Mutating a nanobody against a Catenibacterium helix-turn-helix protein

The target was a helix-turn-helix domain-containing protein from Catenibacterium, possibly a single domain of it. The site lay mostly on helices and mixed hydrophobic side chains with polar and charged ones.

Target sequence: MNDLKMLTVEEVTDLLNTSKNTLTTLRETGALKAIKTGKNYMYSQEAVKRFQATFEGYSMDNLVNINASIEDVKSKQLGA

Starting nanobody (VHH): EVQLVESGGGVVQPGGSLRLSCAASGSTSGIQMMAWYRQAPGKQRELVALILDDGVTDSADSVKGRFTISRVNAKDTVYLQMNSLRPEDTALYYCYMRRHPGGIQSRYWGQGTLVTVSS

Predicted complex (target, then binder):
Amino acid sequence: MNDLKMLTVEEVTDLLNTSKNTLTTLRETGALKAIKTGKNYMYSQEAVKRFQATFEGYSMDNLVNINASIEDVKSKQLGA
Amino acid sequence: EVQLVESGGGVVQPGGSLRLSCAASGSTSGIQMMAWYRQAPGKQRELVALILDDGVTDSADSVKGRFTISRVNAKDTVYLQMNSLRPEDTALYYCYMRRHPGGIQSRYWGQGTLVTVSS
Repeated sequence: MNDLKMLTVEEVTDLLNTSKNTLTTLRETGALKAIKTGKNYMYSQEAVKRFQATFEGYSMDNLVNINASIEDVKSKQLGA
Repeated sequence: EVQLVESGGGVVQPGGSLRLSCAASGSTSGIQMMAWYRQAPGKQRELVALILDDGVTDSADSVKGRFTISRVNAKDTVYLQMNSLRPEDTALYYCYMRRHPGGIQSRYWGQGTLVTVSS
């Protein structure tokens, strides 16, 4: 376990090639989990990896697509 | 428990308008999101429009500019204003509610209201 570094908002937006607004939406919908340390949100590398694996193939670029994807993933977890 | 009752569906010609209503009753505290889904015969159900508890709204690209979701504050009623209707909008429209988790059930569906746009 050589990388327990927590990622900042800026690092995650760079890694995912997305905006701060989109990242805020991902956090608030629960699609990408964060930890609030003081006033700032930080992201574990595992949380980012899980997000990437869970939503591979989905559109996560706006509020409708994010919520639709969350519901679709949930329905498939109950089905198999 | 929550019940969602849709109304306002019907038959209209292309280019027409309809306004759907969804009334929520029962244990309606803690609403996170209300939304409209639709399902055409032989197709998967799709999210059409949503409204969050803080009033933020969004709609699917296929209906953007034509459909508007709204809610009256202090009431658990949402509306879907549907303008410039097309035959491909023909579907059974479902009201949907997601609550903050606090028990076993946090997602609720209505029975649906049929919208038919005849070509």

Residues are numbered sequentially along each chain, not by an antibody scheme. All structures and binding changes were computed, and none was measured in the lab.

In the starting model, the binder's CDR2 lay against target L63, V64 and N67, with CDR1 M33 and framework L47 also touching this area. Its CDR3 reached target N67, E71 and K74. Each design mutated the best binder so far, called the reference.

1. The first design combined L50->E and D58->K in CDR2. Both original residues rested against target L63 and V64, while the leucine also touched N67 and the aspartate hydrogen-bonded to the V64 backbone. Taken together, the mutations were predicted to disfavor binding and were dropped. No reliable complex emerged. A charge may have been costly beside the hydrophobic patch, and a lysine side chain cannot accept hydrogen bonds as aspartate does.

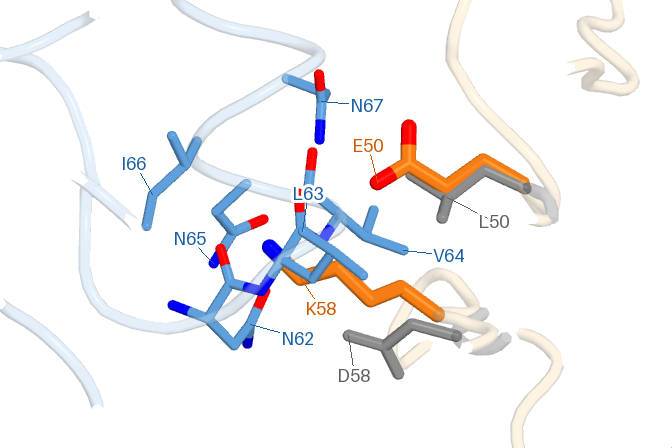
L50->E and D58->K laid onto the reference pose near target L63, V64 and N67, with old side chains gray, new ones orange and target residues blue. In every panel, a dashed line is a polar contact in that particular model; the text follows the consensus of the predictions, so the two can differ.

2. L50->R replaced the same leucine, and R98->D replaced a CDR3 arginine that hydrogen-bonded to target N67 and formed a salt bridge with E71. Were the binder to take on both, the expected result would be a loss of binding, so the reference stood. The variant's placement was uncertain. Aspartate could have repelled target E71, and arginine may have suited the hydrophobic patch poorly.

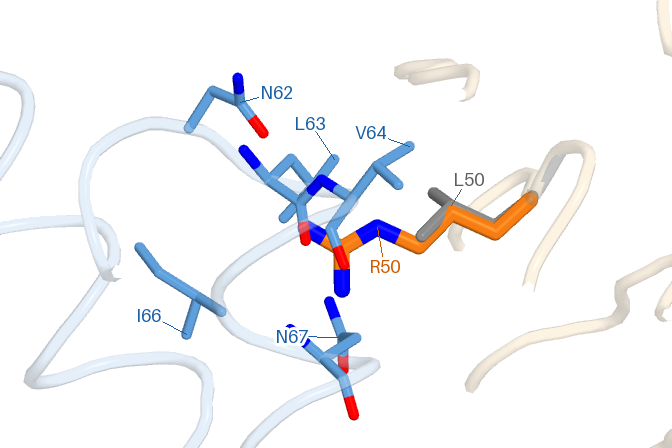
L50->R overlaid on the reference pose beside target L63, V64 and N67.

3. D54->Q changed a CDR2 residue with no stable target contact, and Y96->W changed a CDR3 tyrosine hydrogen-bonded to target E71. The prediction was a tighter binder, which became the reference. Binder Q54 now lay against target E28 and W96 against target E71, suggesting useful added surface from either or both. Binder Q32 gained a hydrogen bond to the target T29 backbone, while binder M33 and L47 lost contact with target N67, and L47 with target A68 too.

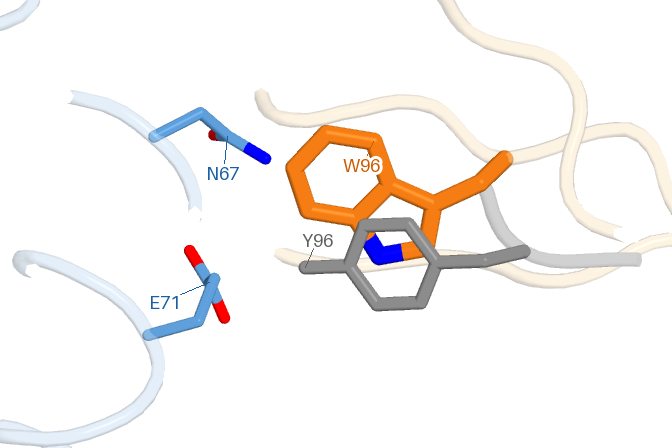
Y96->W with target N67 and E71.

4. D58->V removed the aspartate, by now hydrogen-bonded to the backbone of target L63 and V64, and W96->R removed the ring against target E71. Where both were made, predicted affinity fell steeply, and neither was kept. No dependable pose was found. Valine's side chain cannot hydrogen-bond, and any attraction between arginine and target E71 apparently did not compensate.

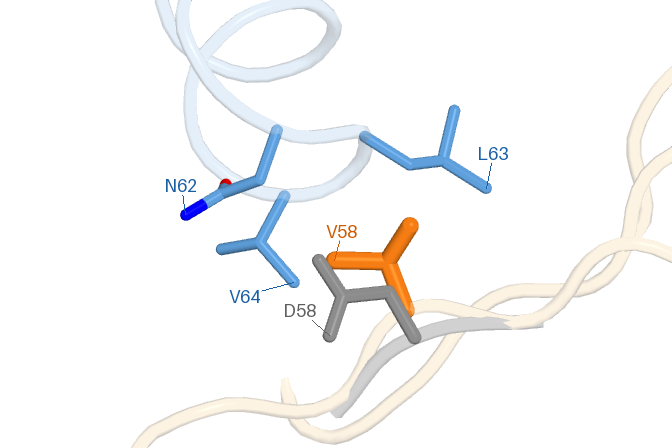
D58->V placed on the reference pose near target N62, L63 and V64.

5. V56->I lengthened a CDR2 side chain that only grazed target L63. In this variant, modelled recognition of the target improved, making it the new reference. Isoleucine brushed target T24 and T25 as well as L63. Its extra carbon plausibly helped fill the space between these two parts of the site, although the contacts stayed light.

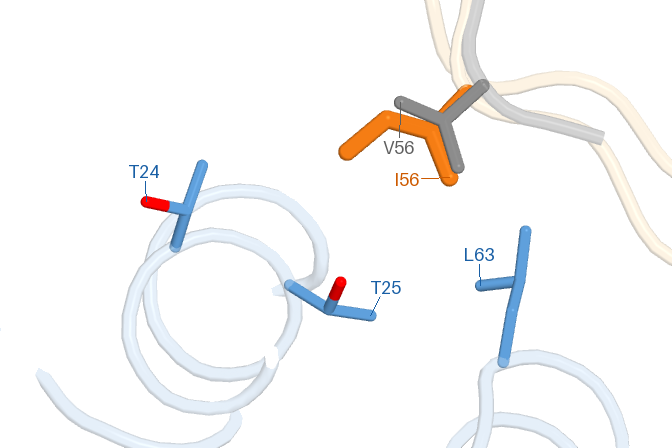
V56->I among target T24, T25 and L63.

6. I56->L reshaped that lightly touching side chain, while D58->Y replaced the aspartate at the backbone of target L63 and V64. The binder bearing both was predicted to engage the target far less tightly and was set aside. It could not be placed with confidence. A bulky ring in place of a small carboxylate seemed the likelier cause, but leucine was not tested alone.

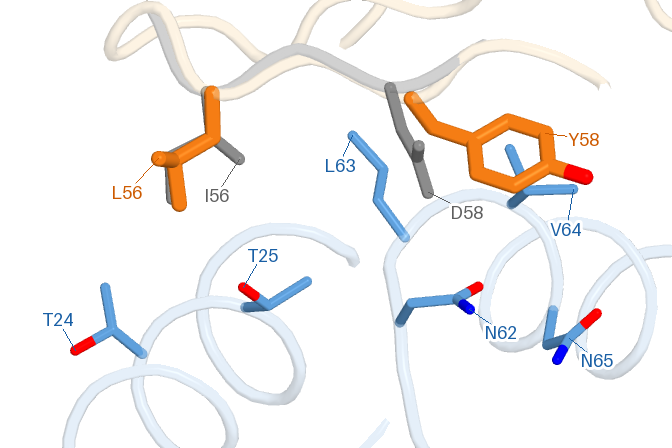
D58->Y and I56->L laid onto the reference pose with target T24, T25, L63 and V64.

7. Q54->Y and W96->H changed the residues lying against target E28 and E71, respectively. As a pair, they were computed to disfavor binding strongly, and the reference was retained. With no trustworthy pose, the cause stayed unclear. Histidine offers less packing surface than tryptophan, and tyrosine may have fitted less easily than flexible glutamine.

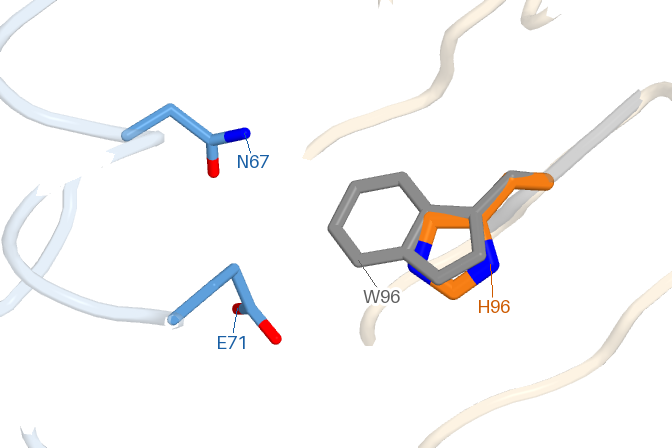
W96->H overlaid on the reference pose near target N67 and E71.

8. S59->L altered a CDR2 serine that skimmed target V64. R98->Y removed the arginine's hydrogen bonds to target N67 and the T29 backbone, along with its salt bridge to E71. Adopting both was expected to bring a large loss of binding, so they were discarded. The complex was poorly defined, but tyrosine probably could not reproduce arginine's polar links across the site.

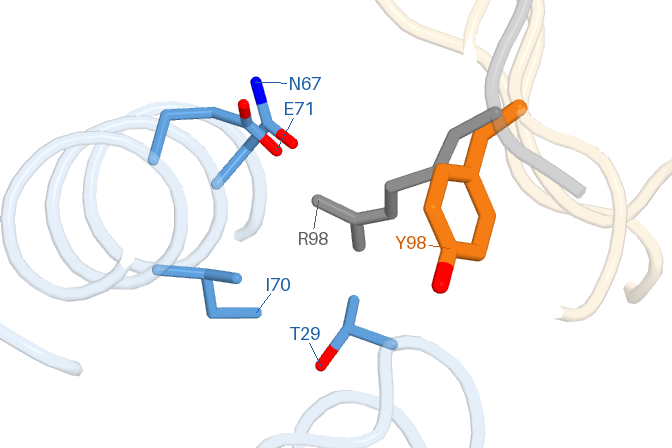
R98->Y placed on the reference pose among target T29, N67, I70 and E71.

9. D58->E and S59->T each added a carbon, the first at the hydrogen bonds to the target L63 and V64 backbone, the second at a faint contact with V64. The predicted outcome was a much looser binder, and the reference stayed. No convincing pose resulted. Since glutamate kept the charge, aspartate's exact reach may have mattered, although threonine could have contributed.

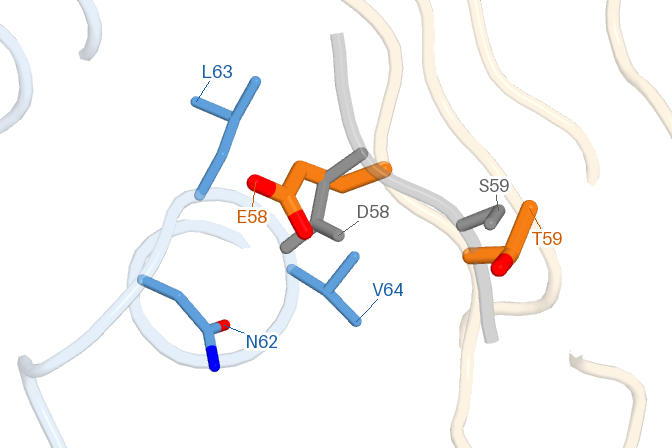
D58->E and S59->T beside target N62, L63 and V64.

10. W96->Q alone replaced the ring resting on target E71. With this mutation, computed affinity slipped, so tryptophan remained. Glutamine made no lasting target contact. Binder R98 also lost its hydrogen bond to the target T29 backbone, and binder R107 its packing against target E71. The large ring thus seemed both to supply contact and to support its CDR3 neighbors.

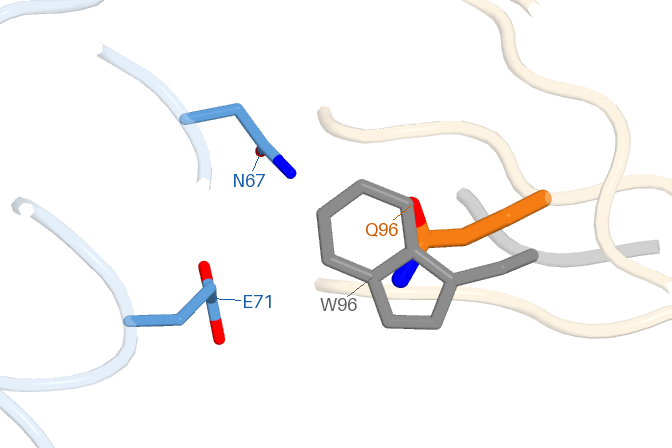
W96->Q with target N67 and E71.

11. M33->I changed a CDR1 residue touching target T29, and L50->I changed the leucine against target L63 and N67. In this variant, predicted recognition was better than in the reference, and both mutations were carried forward. The isoleucines kept the same partners, while hydrogen bonds from binder Q32 to target T29 and binder R98 to target N67 disappeared. The contacts did not explain the gain, though stiffer, beta-branched side chains may have fitted more snugly.

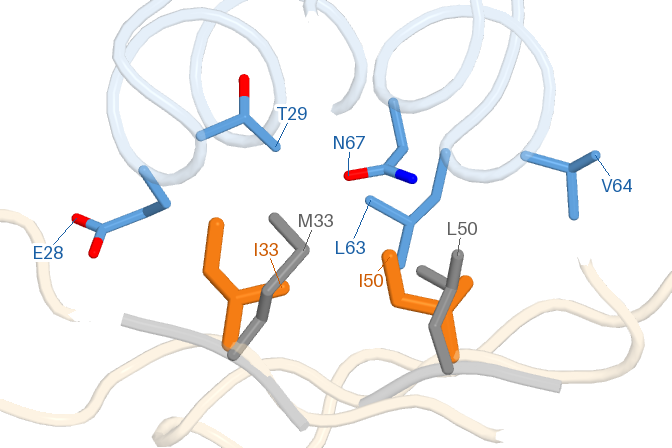
L50->I and M33->I near target T29, L63 and N67.

12. L52->N replaced a CDR2 leucine spanning target T29 and L63. R107->S shortened a CDR3 arginine that lay against target E71 and K74 and formed a salt bridge with E71. The binder bearing both was modelled to engage far less tightly and was not kept. Its position was unresolved. Losing hydrophobic contact, the charge pair or both could have been responsible.

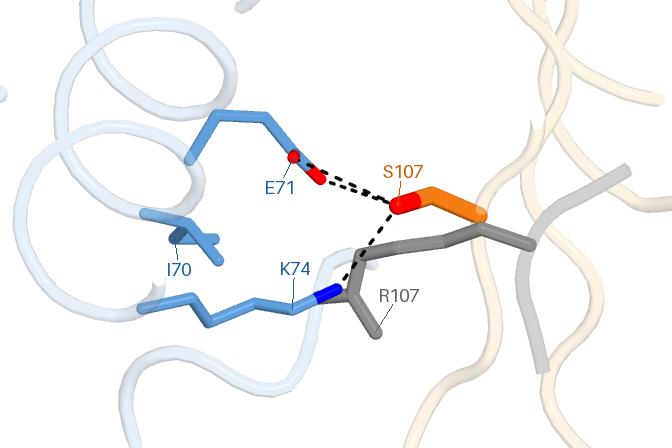
R107->S beside target I70, E71 and K74.

13. Q54->Y removed packing and a hydrogen bond with target E28, while R98->Y removed links to the target T29 backbone and E71. Taken together, they appeared in the prediction to disfavor binding heavily, leaving the reference unchanged. No credible pose emerged. Lost polar contacts were a plausible cause, but neither tyrosine was ever tested alone.

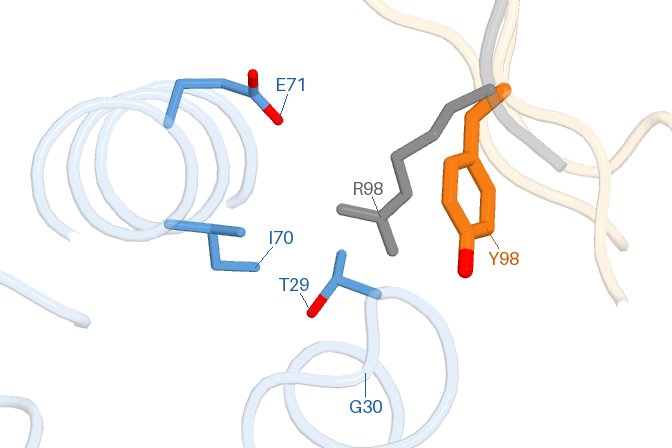
R98->Y laid onto the reference pose near target T29, G30, I70 and E71.

14. H100->D and P101->S altered CDR3, where the histidine skimmed target R27 through G30 and the proline had no persistent contact. Taking on both was predicted to improve binding, and this design became the reference. Neither new residue touched the target steadily, and binder R98 lost its salt bridge with target E71. The contacts therefore offered no explanation, though the loop's preferred shape may have shifted.

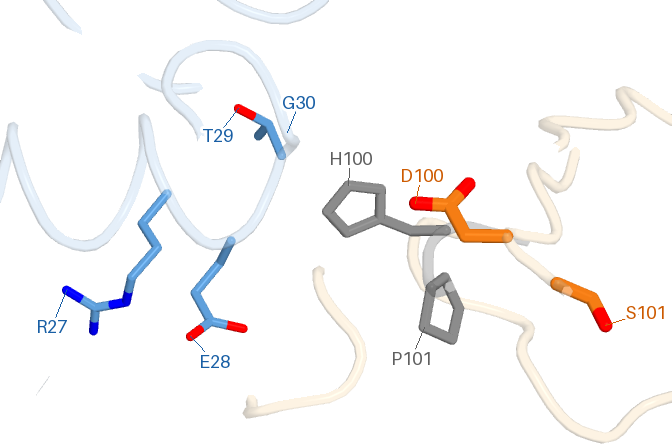
H100->D and P101->S with target R27, E28, T29 and G30.

15. I56->Y enlarged the residue brushing target T24, T25 and L63, and S59->G removed the side chain near target V64. The computed result was a looser binder, which was dropped. Tyrosine settled against target L63, glycine still grazed target V64, and binder L52 lost contact with target T29. The ring may have disturbed neighboring packing, or glycine may have made CDR2 too flexible.

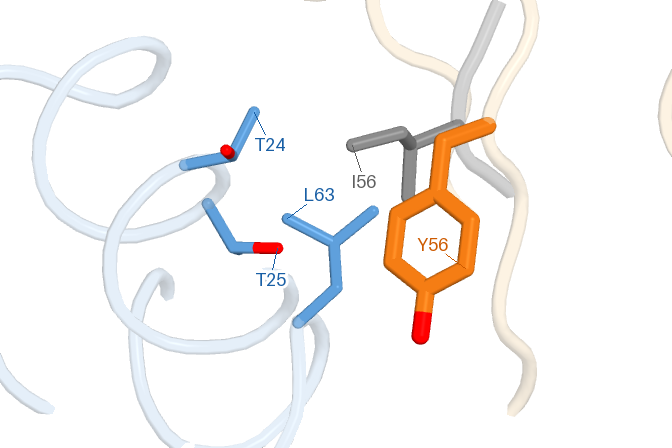
I56->Y among target T24, T25 and L63.

16. T57->Q and S59->W changed CDR2 residues in marginal contact with target L63 and V64, respectively. Where both were made, predicted affinity climbed, and they joined the reference. Their own contacts remained marginal, but binder Q32 gained a hydrogen bond to the target E28 backbone. The benefit may have been indirect and could not be assigned to either mutation.

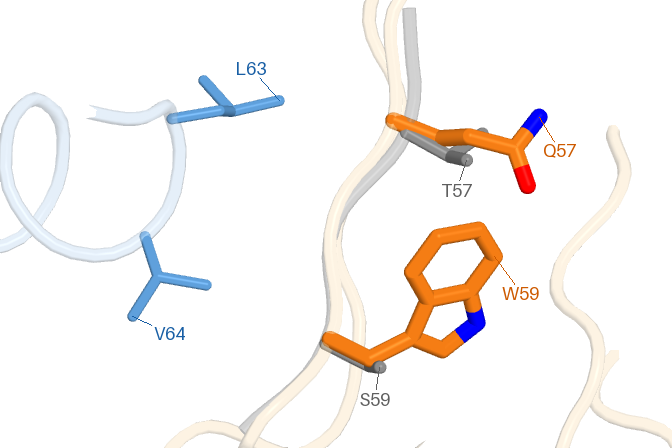
T57->Q and S59->W beside target L63 and V64.

17. D58->S shortened the residue hydrogen-bonded to the target L63 and V64 backbone. R107->K replaced the arginine paired with target E71 and close to the like charge of K74. In this variant, modelled recognition was far poorer, and the reference held. No reliable arrangement was found. Serine may have fallen short of the backbone, and lysine kept arginine's charge without its broad, flat tip.

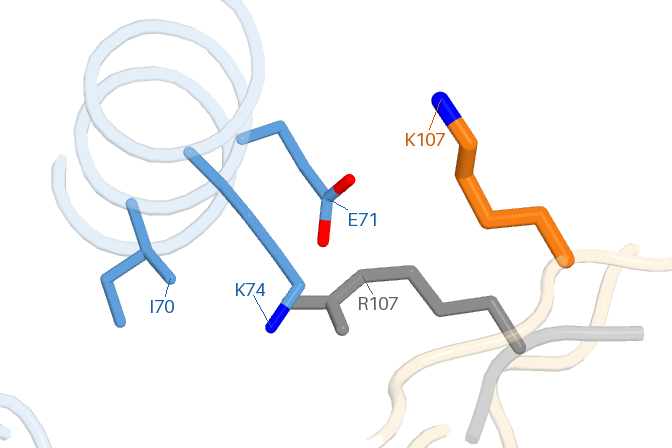
R107->K with target I70, E71 and K74.

Design 16 was the best overall, with a confidently modelled interface and far better predicted binding than the start. It carried M33->I, L50->I, D54->Q, V56->I, T57->Q, S59->W, Y96->W, H100->D and P101->S.

Final sequence: EVQLVESGGGVVQPGGSLRLSCAASGSTSGIQIMAWYRQAPGKQRELVAIILDQGIQDWADSVKGRFTISRVNAKDTVYLQMNSLRPEDTALYYCWMRRDSGGIQSRYWGQGTLVTVSS

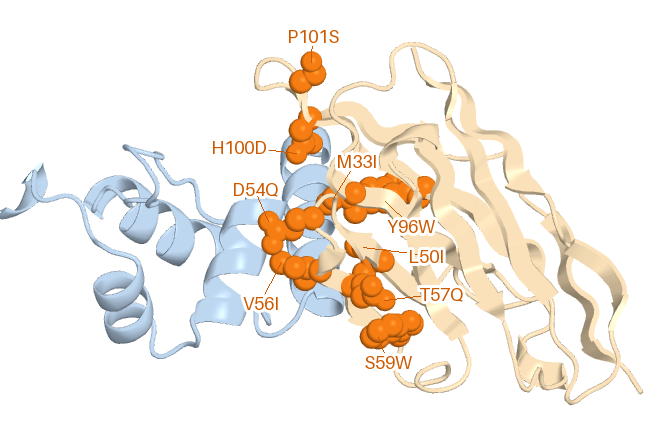
The final complex, with the target pale blue, the binder pale orange and side chains that differ from the start as orange spheres.

The predictions favored a binder that covered target L63 and V64 with aliphatic side chains: L47, I50 and L52, with I56 at the edge. Beside them, binder D58 supplied a short carboxylate to the target backbone. Every design that replaced it fared worse, even with glutamate, although each also carried a second mutation.

Around target E71, the predictions favored a large aromatic at binder position 96 and a salt-bridging arginine at 107. Polar binder residues completed the interface, with Q54 against target E28, Q32 and R98 hydrogen-bonded to the backbone of target E28 and T29, and framework Y37 hydrogen-bonded to target N67.

Only the preferences for isoleucine over valine at binder position 56 and tryptophan over glutamine at 96 were isolated. More tentatively, the paired predictions argued against charge at 50, a polar residue at 52, tyrosine at 54, 56 or 98, and any replacement of D58 or R107.